# A nanobody against a Spiroplasma YlxR domain-containing protein

Target, a YlxR domain-containing protein from Spiroplasma: MVNKQIILRKDVASNKMYPKQEMIRIVKNNEGQIFIDLSKKANGRGAYLKPDPQAVEKIKKTRALERCLKVKITPEIYDLILKEINDNWD

Starting nanobody, numbered sequentially along its chain: QVQLVESGGGLVQAGGSLRLSCAASERISDTYAMGWFRQAPGKEREFVAAISRSGRYTDYADSVKGRFTISRDNNKNTISLQMNSLKPEDTAVYYCAATTNLYDRYLERGVDHWGQGTQVTVSS

This is the structural model for those sequences.
Amino acid sequence: MVNKQIILRKDVASNKMYPKQEMIRIVKNNEGQIFIDLSKKANGRGAYLKPDPQAVEKIKKTRALERCLKVKITPEIYDLILKEINDNWD
Amino acid sequence: QVQLVESGGGLVQAGGSLRLSCAASERISDTYAMGWFRQAPGKEREFVAAISRSGRYTDYADSVKGRFTISRDNNKNTISLQMNSLKPEDTAVYYCAATTNLYDRYLERGVDHWGQGTQVTVSS
Repeated sequence: MVNKQIILRKDVASNKMYPKQEMIRIVKNNEGQIFIDLSKKANGRGAYLKPDPQAVEKIKKTRALERCLKVKITPEIYDLILKEINDNWD
Repeated sequence: QVQLVESGGGLVQAGGSLRLSCAASERISDTYAMGWFRQAPGKEREFVAAISRSGRYTDYADSVKGRFTISRDNNKNTISLQMNSLKPEDTAVYYCAATTNLYDRYLERGVDHWGQGTQVTVSS
């Protein structure tokens, strides 16, 4: 296959569109649990974030992730996102 | 769909060592955090150890810290559990586990795939 469709999603920090493969997906599932979805296939309300520590600091201040997922986001969840950036995106 | 197969279990004297291995049927480096659980007769399955996709982050149950080491070899598509200073209370079936959903604690709320288990018996 010579051509491949690129699926774009909005980065919650910048509101700009990027290929979803370039971003971290955070999900709130139907049970209200919040997690990083490595498969990008988990059911629930999802948000995408560029894997940049500065983007994490921005959304902590703007609360953009909370608005997108319609839930309070604990400091532990932001720390988890930073760990994922450091584990696989640096 | 990934399939997990454990090996390396057996009978060992207290104070001894064993190394468990878990082979995955598909590439695990891109999508799965991995870990080990164990279940002793008459007890609930309990968390033992977890490792992040790159191997950079690990976590252990308090009962095994300092004695057990989890590692992964993404080229061989395996994870391992080195178990040292074994005690009779370590006797259990040990299960390999994989998840695509990361929480505060890895493997906390959902293992997507389980292995069949391998028996470890530690005699006094």

All structures and binding effects described here are computational predictions, with no experimental measurement behind them.

## The CDR2 and CDR3 contacts

Round 1 applies A33I/S54Y/L102Y to the starting design, our first parent. Binder A33 grazes target L38, S54 hydrogen-bonds to target D87, and L102 lies against target I36 and L38. For predicted binding, the combination is very harmful. No reliable pose emerges. Three larger side chains may crowd the interface, but their effects cannot be separated.

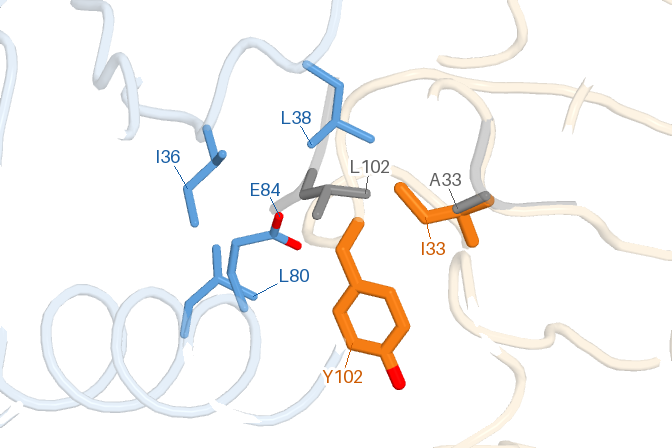
L102Y and A33I overlaid on the parent's pose near I36, L38, L80 and E84, with old side chains gray, new ones orange and target residues blue. Each close-up shows one of several predicted models, with close polar atoms joined by dashes; some don't hold up in repeat predictions, and the text doesn't count them.

Round 2 makes Y57K/Y103E. Binder Y57 rests on target K83, N86 and D87 and hydrogen-bonds to N86, while Y103 covers target F35. Under these mutations, predicted affinity falls steeply. The model cannot place the nanobody with confidence, plausibly because charged side chains replace two aromatic packing surfaces.

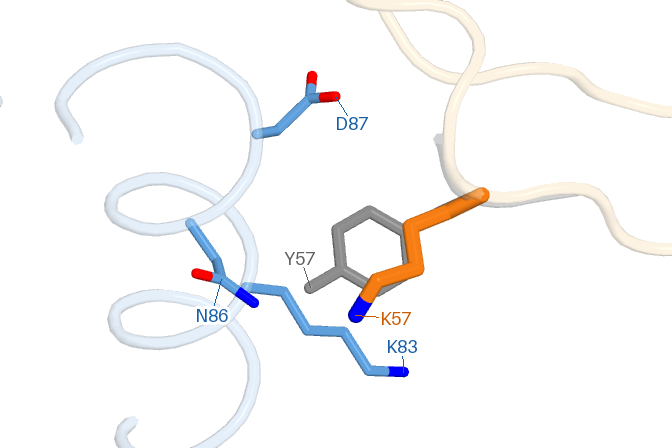
Y57K overlaid on the parent's pose beside target K83, N86 and D87.

Round 3 tests S52N/Y103L/D104M. Binder S52 hydrogen-bonds to target D87, Y103 sits on F35, and D104 brushes E76, I77 and L80. Once these changes are made, the modelled interaction is severely undermined. With no dependable pose to inspect, the cause remains open.

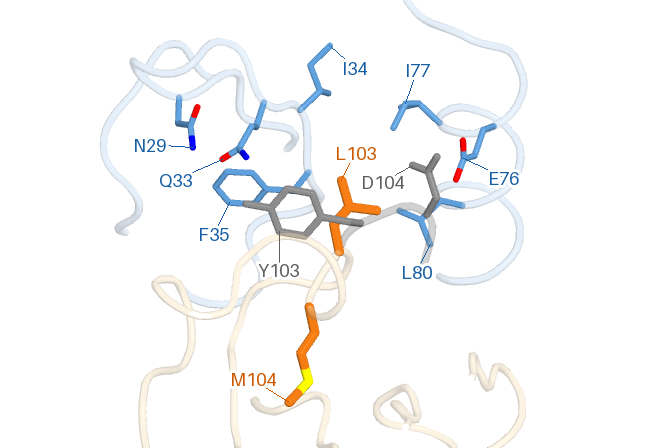
Y103L and D104M with target Q33, F35, E76, I77 and L80.

Round 4 introduces N101R/D104A in CDR3, where N101 leans on target F35 and D104 skims E76, I77 and L80. For computed binding, the pair is beneficial, and it becomes the parent. Both positions keep much the same contacts, Y103 gains target Q33, and S54 loosens its hold on D87. These shifts explain little, but removing an acid near target E76 and adding a base may suit this acidic surface.

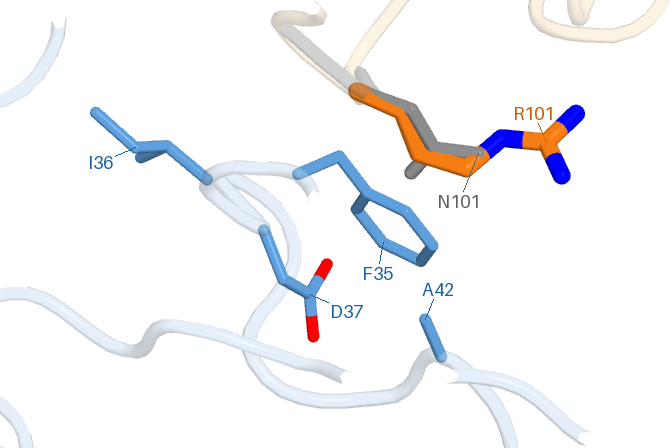
N101R beside target F35, I36, D37 and A42.

Round 5 makes S54R/A104V. Binder S54 retains a hydrogen bond to target D87, and A104 hardly reaches the helix bearing E76 and I77. Predicted affinity moves upward, and both mutations are carried forward. R54 packs against D87 and N88, bonding to D87 through the backbone and also to N88, while binder G55 and R56 gain backbone hydrogen bonds to D87. V104 now fits against E76 and I77. Closer contact by either loop could account for the gain.

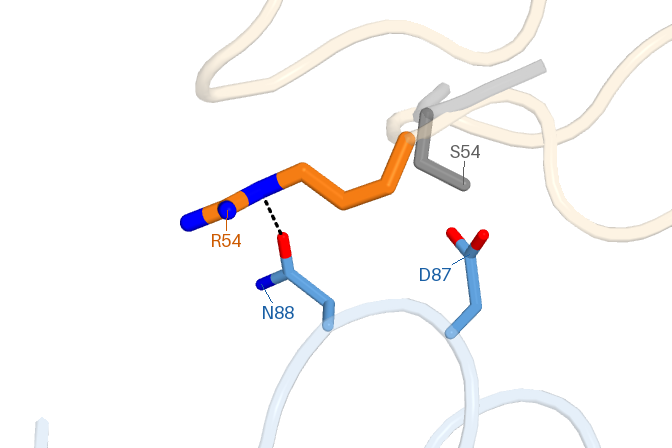
S54R beside target D87 and N88.

## The target's last helix and neighboring strand

Round 6 tries Y57T/V104Y, replacing the binder ring that spans target K83, N86 and D87 and the valine against E76 and I77. The modelled interaction is greatly weakened. T57 hydrogen-bonds to D87 but gives up N86, Y104 loses I77, and binder S52 and R53 lose their bonds to D87. Threonine may be too short for its site, or tyrosine too bulky for the other.

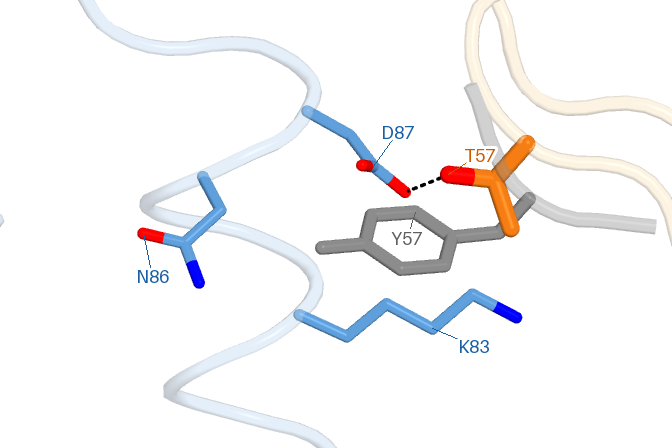
Y57T with target K83, N86 and D87.

Round 7 makes Y57F/L102F. Binder Y57 hydrogen-bonds to target N86, and L102 nestles among I36, L38 and L80. For predicted binding, the pair is harmful. F102 keeps the leucine's contacts, and F57 still packs but has no hydroxyl to offer N86. That missing bond is a plausible cause, although the larger residue at 102 may also contribute.

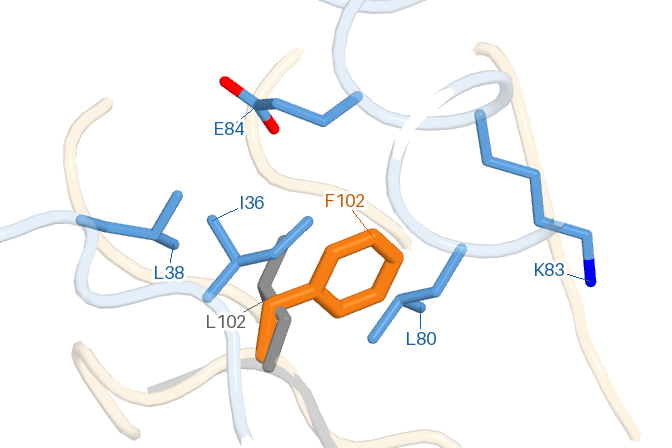
L102F among target I36, L38, L80, K83 and E84.

Round 8 tests R53K/R54P in CDR2. Binder R53 forms a salt bridge with target E84, packs against L38 and N88 and bonds to D87, while R54 engages D87 and N88. Computed affinity drops sharply. K53 makes only glancing contacts, P54 merely rests on D87, and binder G55 and R56 lose their backbone bonds to it. Proline lacks a backbone NH and may distort the loop, compounding the loss of the salt bridge.

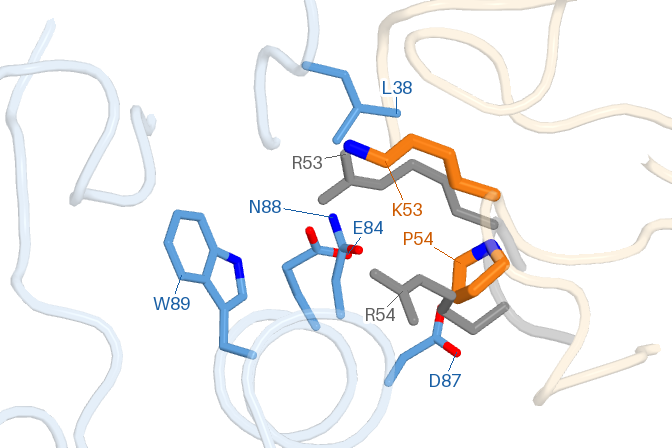
R53K and R54P near target L38, E84, D87 and N88.

Round 9 combines R53Y/L107I, altering the arginine paired with target E84 and a leucine that scarcely meets Q33. Once these are made, the predicted interaction is undermined. Y53 keeps D87 and N88 but loses L38 and the salt bridge, and R54 loses its bond to N88. Since I107 remains peripheral, position 53 is the likelier source.

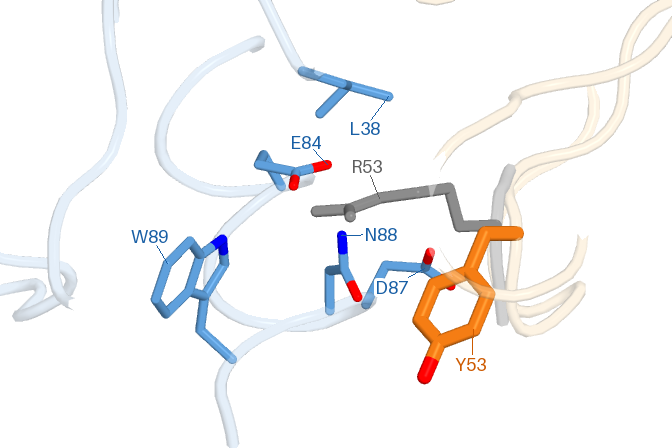
R53Y near target L38, E84, D87 and N88.

Round 10 applies Y57P/T100K. Binder Y57 lies along the target's last helix, while T100 makes a main-chain hydrogen bond with L38 and touches S39. The effect on modelled binding is unfavorable. K100 preserves both contacts, but P57 has no lasting contact with the target. Binder S52, R53 and R54 lose bonds to D87 as new ones form to K83 and N88, suggesting that proline rearranges CDR2.

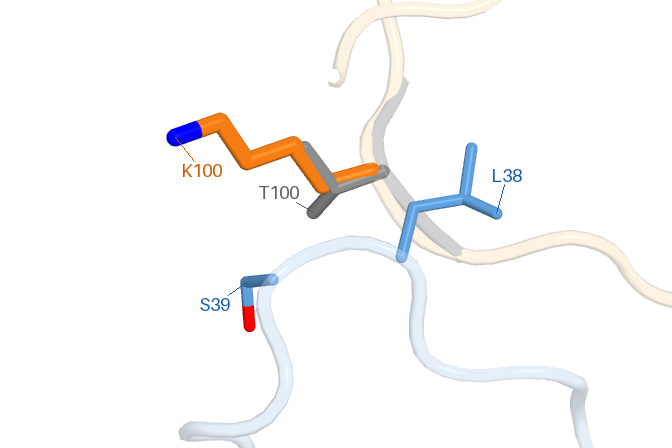
T100K beside target L38 and S39.

## The patch around target I36 and L38

Round 11 makes T31W/L102V. Binder T31, in CDR1, just reaches target L38, and L102 packs against I36, L38 and L80. Predicted affinity moves downward. W31 adds packing on L38 and S39, while V102 loses packing on I36 but keeps its main-chain bond there. Binder S52 and G55 also lose contacts with D87, so the added surface may come at a cost to CDR2.

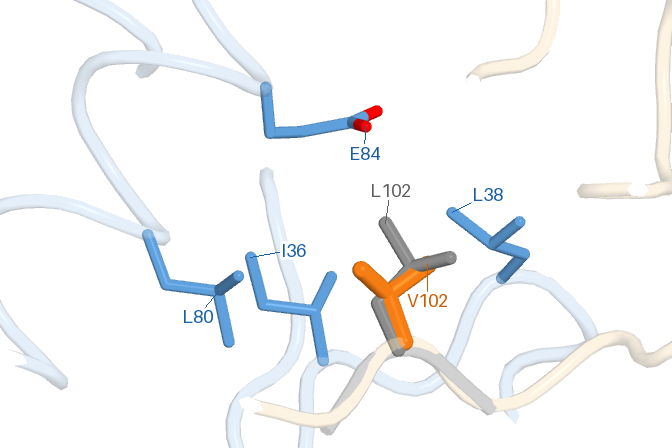
L102V among target I36, L38, L80 and E84.

Round 12 tests R56F/L102R. Binder R56 forms a salt bridge with target D90 and bonds to N86 and D87, while L102 occupies the nonpolar patch. The computed interaction is badly damaged, and no trustworthy pose remains. Removing an ion pair and putting a charge among hydrophobic side chains could each be costly.

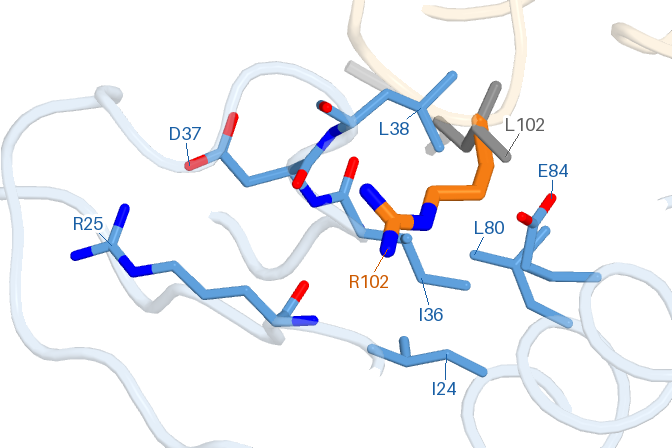
L102R overlaid on the parent's pose near target I36, L38, L80 and E84.

Round 13 pairs T100S/L102V, shortening the binder residues that make main-chain bonds with target L38 and I36. For predicted binding, the pair is essentially inconsequential, and the parent stays. Both bonds survive, and binder T31 picks up the S39 contact that position 100 loses. Valine therefore seems tolerated at 102, which points to T31W as the likelier liability in round 11.

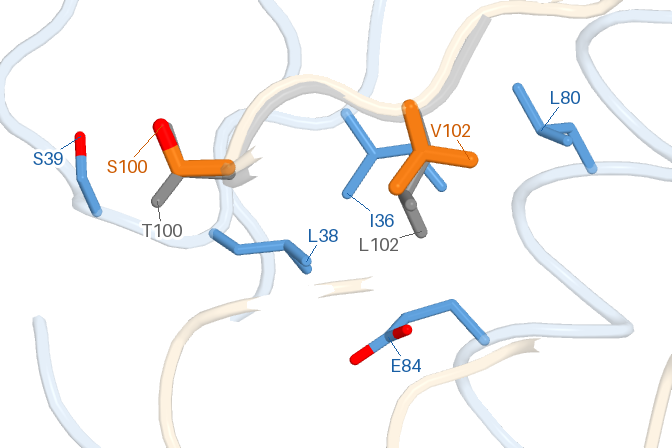
L102V and T100S with target I36, L38, S39 and L80.

Round 14 introduces Y57W/L102V/L107G. Binder Y57 covers target K83, N86 and D87, L102 sits among I36, L38 and L80, and L107 grazes Q33. Modelled affinity rises, and all three mutations enter the parent. W57 keeps the packing and the N86 bond and adds a hydrogen bond to the K83 backbone. V102 behaves as before, and G107 makes no stable contact. Tryptophan's broad ring and NH donor offer the clearest explanation, though glycine could also affect the shape of CDR3.

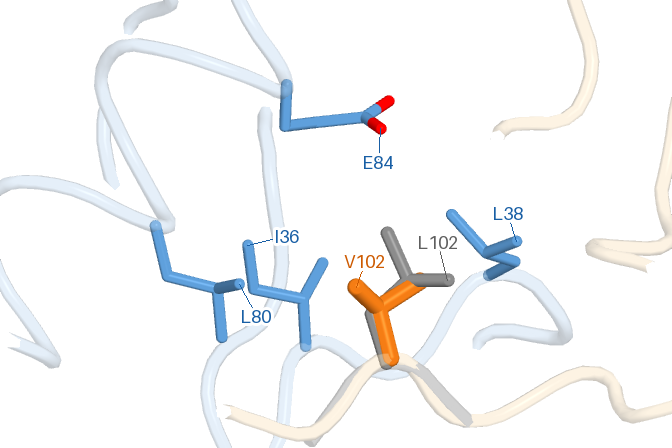
L102V against target I36, L38, L80 and E84.

## Charged and aromatic contacts across both loops

Round 15 makes R53K/R54K. Binder R53 pairs with target E84, and both arginines contact D87 and N88. The predicted interaction is severely weakened. The lysines keep their backbone bonds to D87, but K53 misses E84, K54 loses N88, and W57 loses its bond to N86. Charge alone appears insufficient, and arginine's longer reach and flat guanidinium group probably matter.

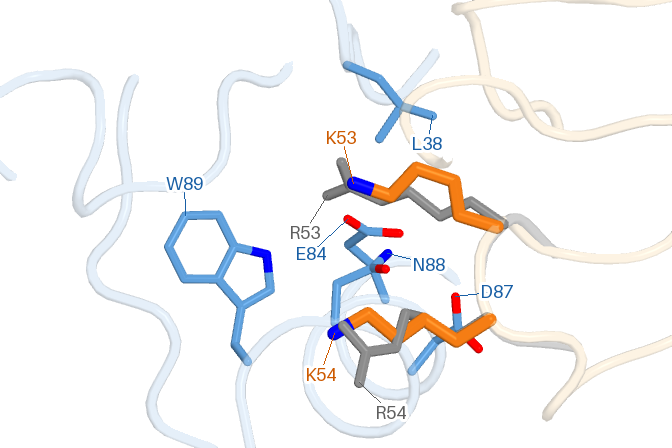
R53K and R54K near target L38, E84, D87 and N88.

Round 16 tries R101Y/R109K in CDR3, where R101 rests on target F35 and R109 lightly touches E31. For computed binding, the pair is strongly detrimental. Y101 spreads over F35, D37 and A42, while K109 falls out of contact. In CDR2, R53 gains a bond to N88, but the G55 bond to D87, the W57 bond to N86 and the R56 salt bridge to D90 disappear. The changes in CDR3 may shift the whole nanobody.

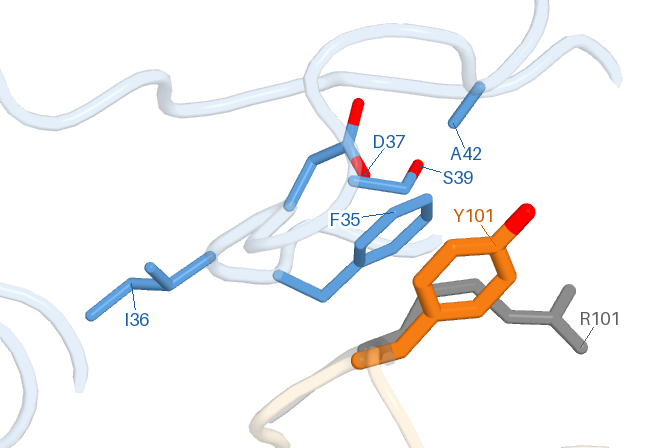
R101Y beside target F35, D37, S39 and A42.

Round 17 applies S52I/R53S/Y103R. Binder S52 bonds to target D87, R53 pairs with E84, and Y103 packs against Q33 and F35. Predicted affinity falls steeply. I52 cannot offer a side-chain hydrogen bond, S53 reaches only N88, and R103 bonds to Q33 but abandons F35. Binder G55 and W57 lose hydrogen bonds too, so the damage is probably shared.

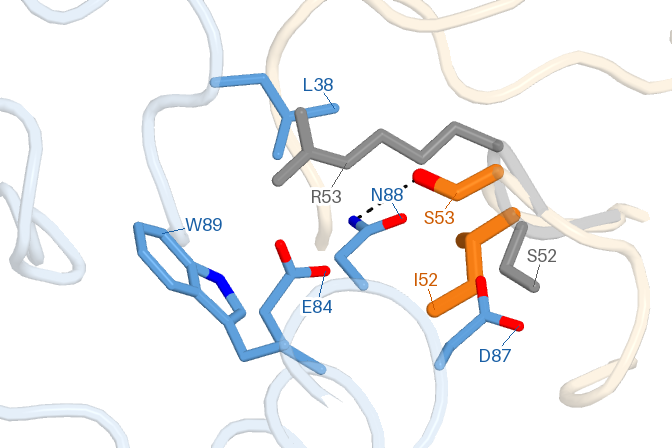
R53S and S52I near target L38, E84, D87 and N88.

Round 18 tests S52K/Y103F, again changing the binder serine at target D87 and the tyrosine over Q33 and F35. The modelled interaction is deeply undermined, leaving no credible pose. Phenylalanine preserves the ring, so the more drastic lysine is the likelier cause. As with asparagine and isoleucine, there may be too little room at 52, although none was tested alone.

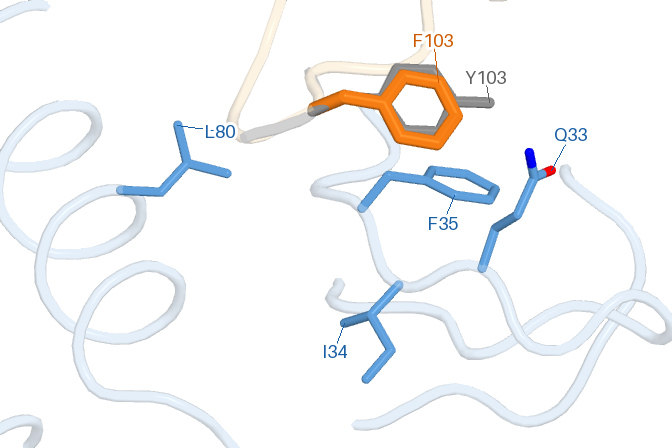
Y103F beside target Q33, I34, F35 and L80.

Round 19 makes Y103W/R109H. Binder Y103 lies on target Q33 and F35, and R109 is at the fringe near E31. For predicted binding, the pair is harmful. W103 keeps both partners and V102 gains packing on I36, but H109 makes no persistent contact and G55 loses its bond to D87. These modest shifts do not clearly explain the decline.

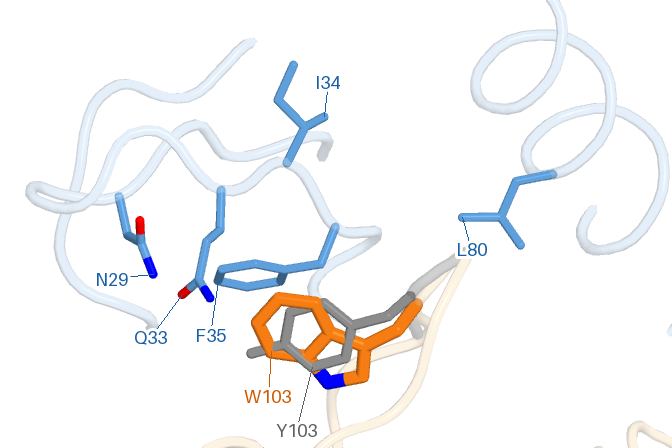
Y103W beside target N29, Q33, F35 and L80.

## What this target wants from a binder

The best design is the round 14 parent, which carries S54R/Y57W/N101R/L102V/D104V/L107G. It has a confidently modelled interface and is predicted to bind far better than the start.

Final sequence: QVQLVESGGGLVQAGGSLRLSCAASERISDTYAMGWFRQAPGKEREFVAAISRRGRWTDYADSVKGRFTISRDNNKNTISLQMNSLKPEDTAVYYCAATTRVYVRYGERGVDHWGQGTQVTVSS

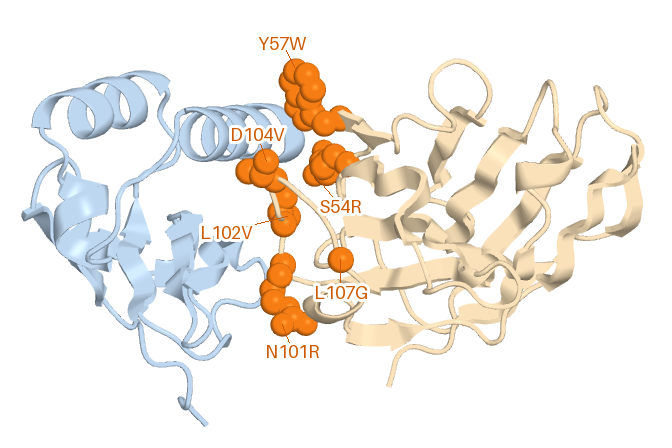
The final complex, with the target pale blue, the binder pale orange and side chains that differ from the start as orange spheres.

At the acidic end of the target, the predictions favor a CDR2 that surrounds D87 with hydrogen bonds, many from its backbone. That means a small serine at binder position 52, arginine at 53 for target E84, arginine at 54 against D87 and N88, and arginine at 56 for D90. Position 57 does best with an aromatic side chain that can also hydrogen-bond, such as tryptophan lying along K83, N86 and D87.

In CDR3, the predictions favor main-chain bonds from binder positions 100 and 102 to target L38 and I36. Valine or leucine suits 102, against L38 and L80. R101 and Y103 cover target F35, and a compact nonpolar valine at 104 meets E76 and I77.

The changes to avoid, on the same computed evidence, are proline in CDR2, larger residues at 52, replacement of the CDR2 arginines even by lysine, and charged side chains at 102 or 103. Extra bulk elsewhere is suspect when it disturbs the bonds around D87. Because every round combines mutations, these preferences for individual positions remain inferences.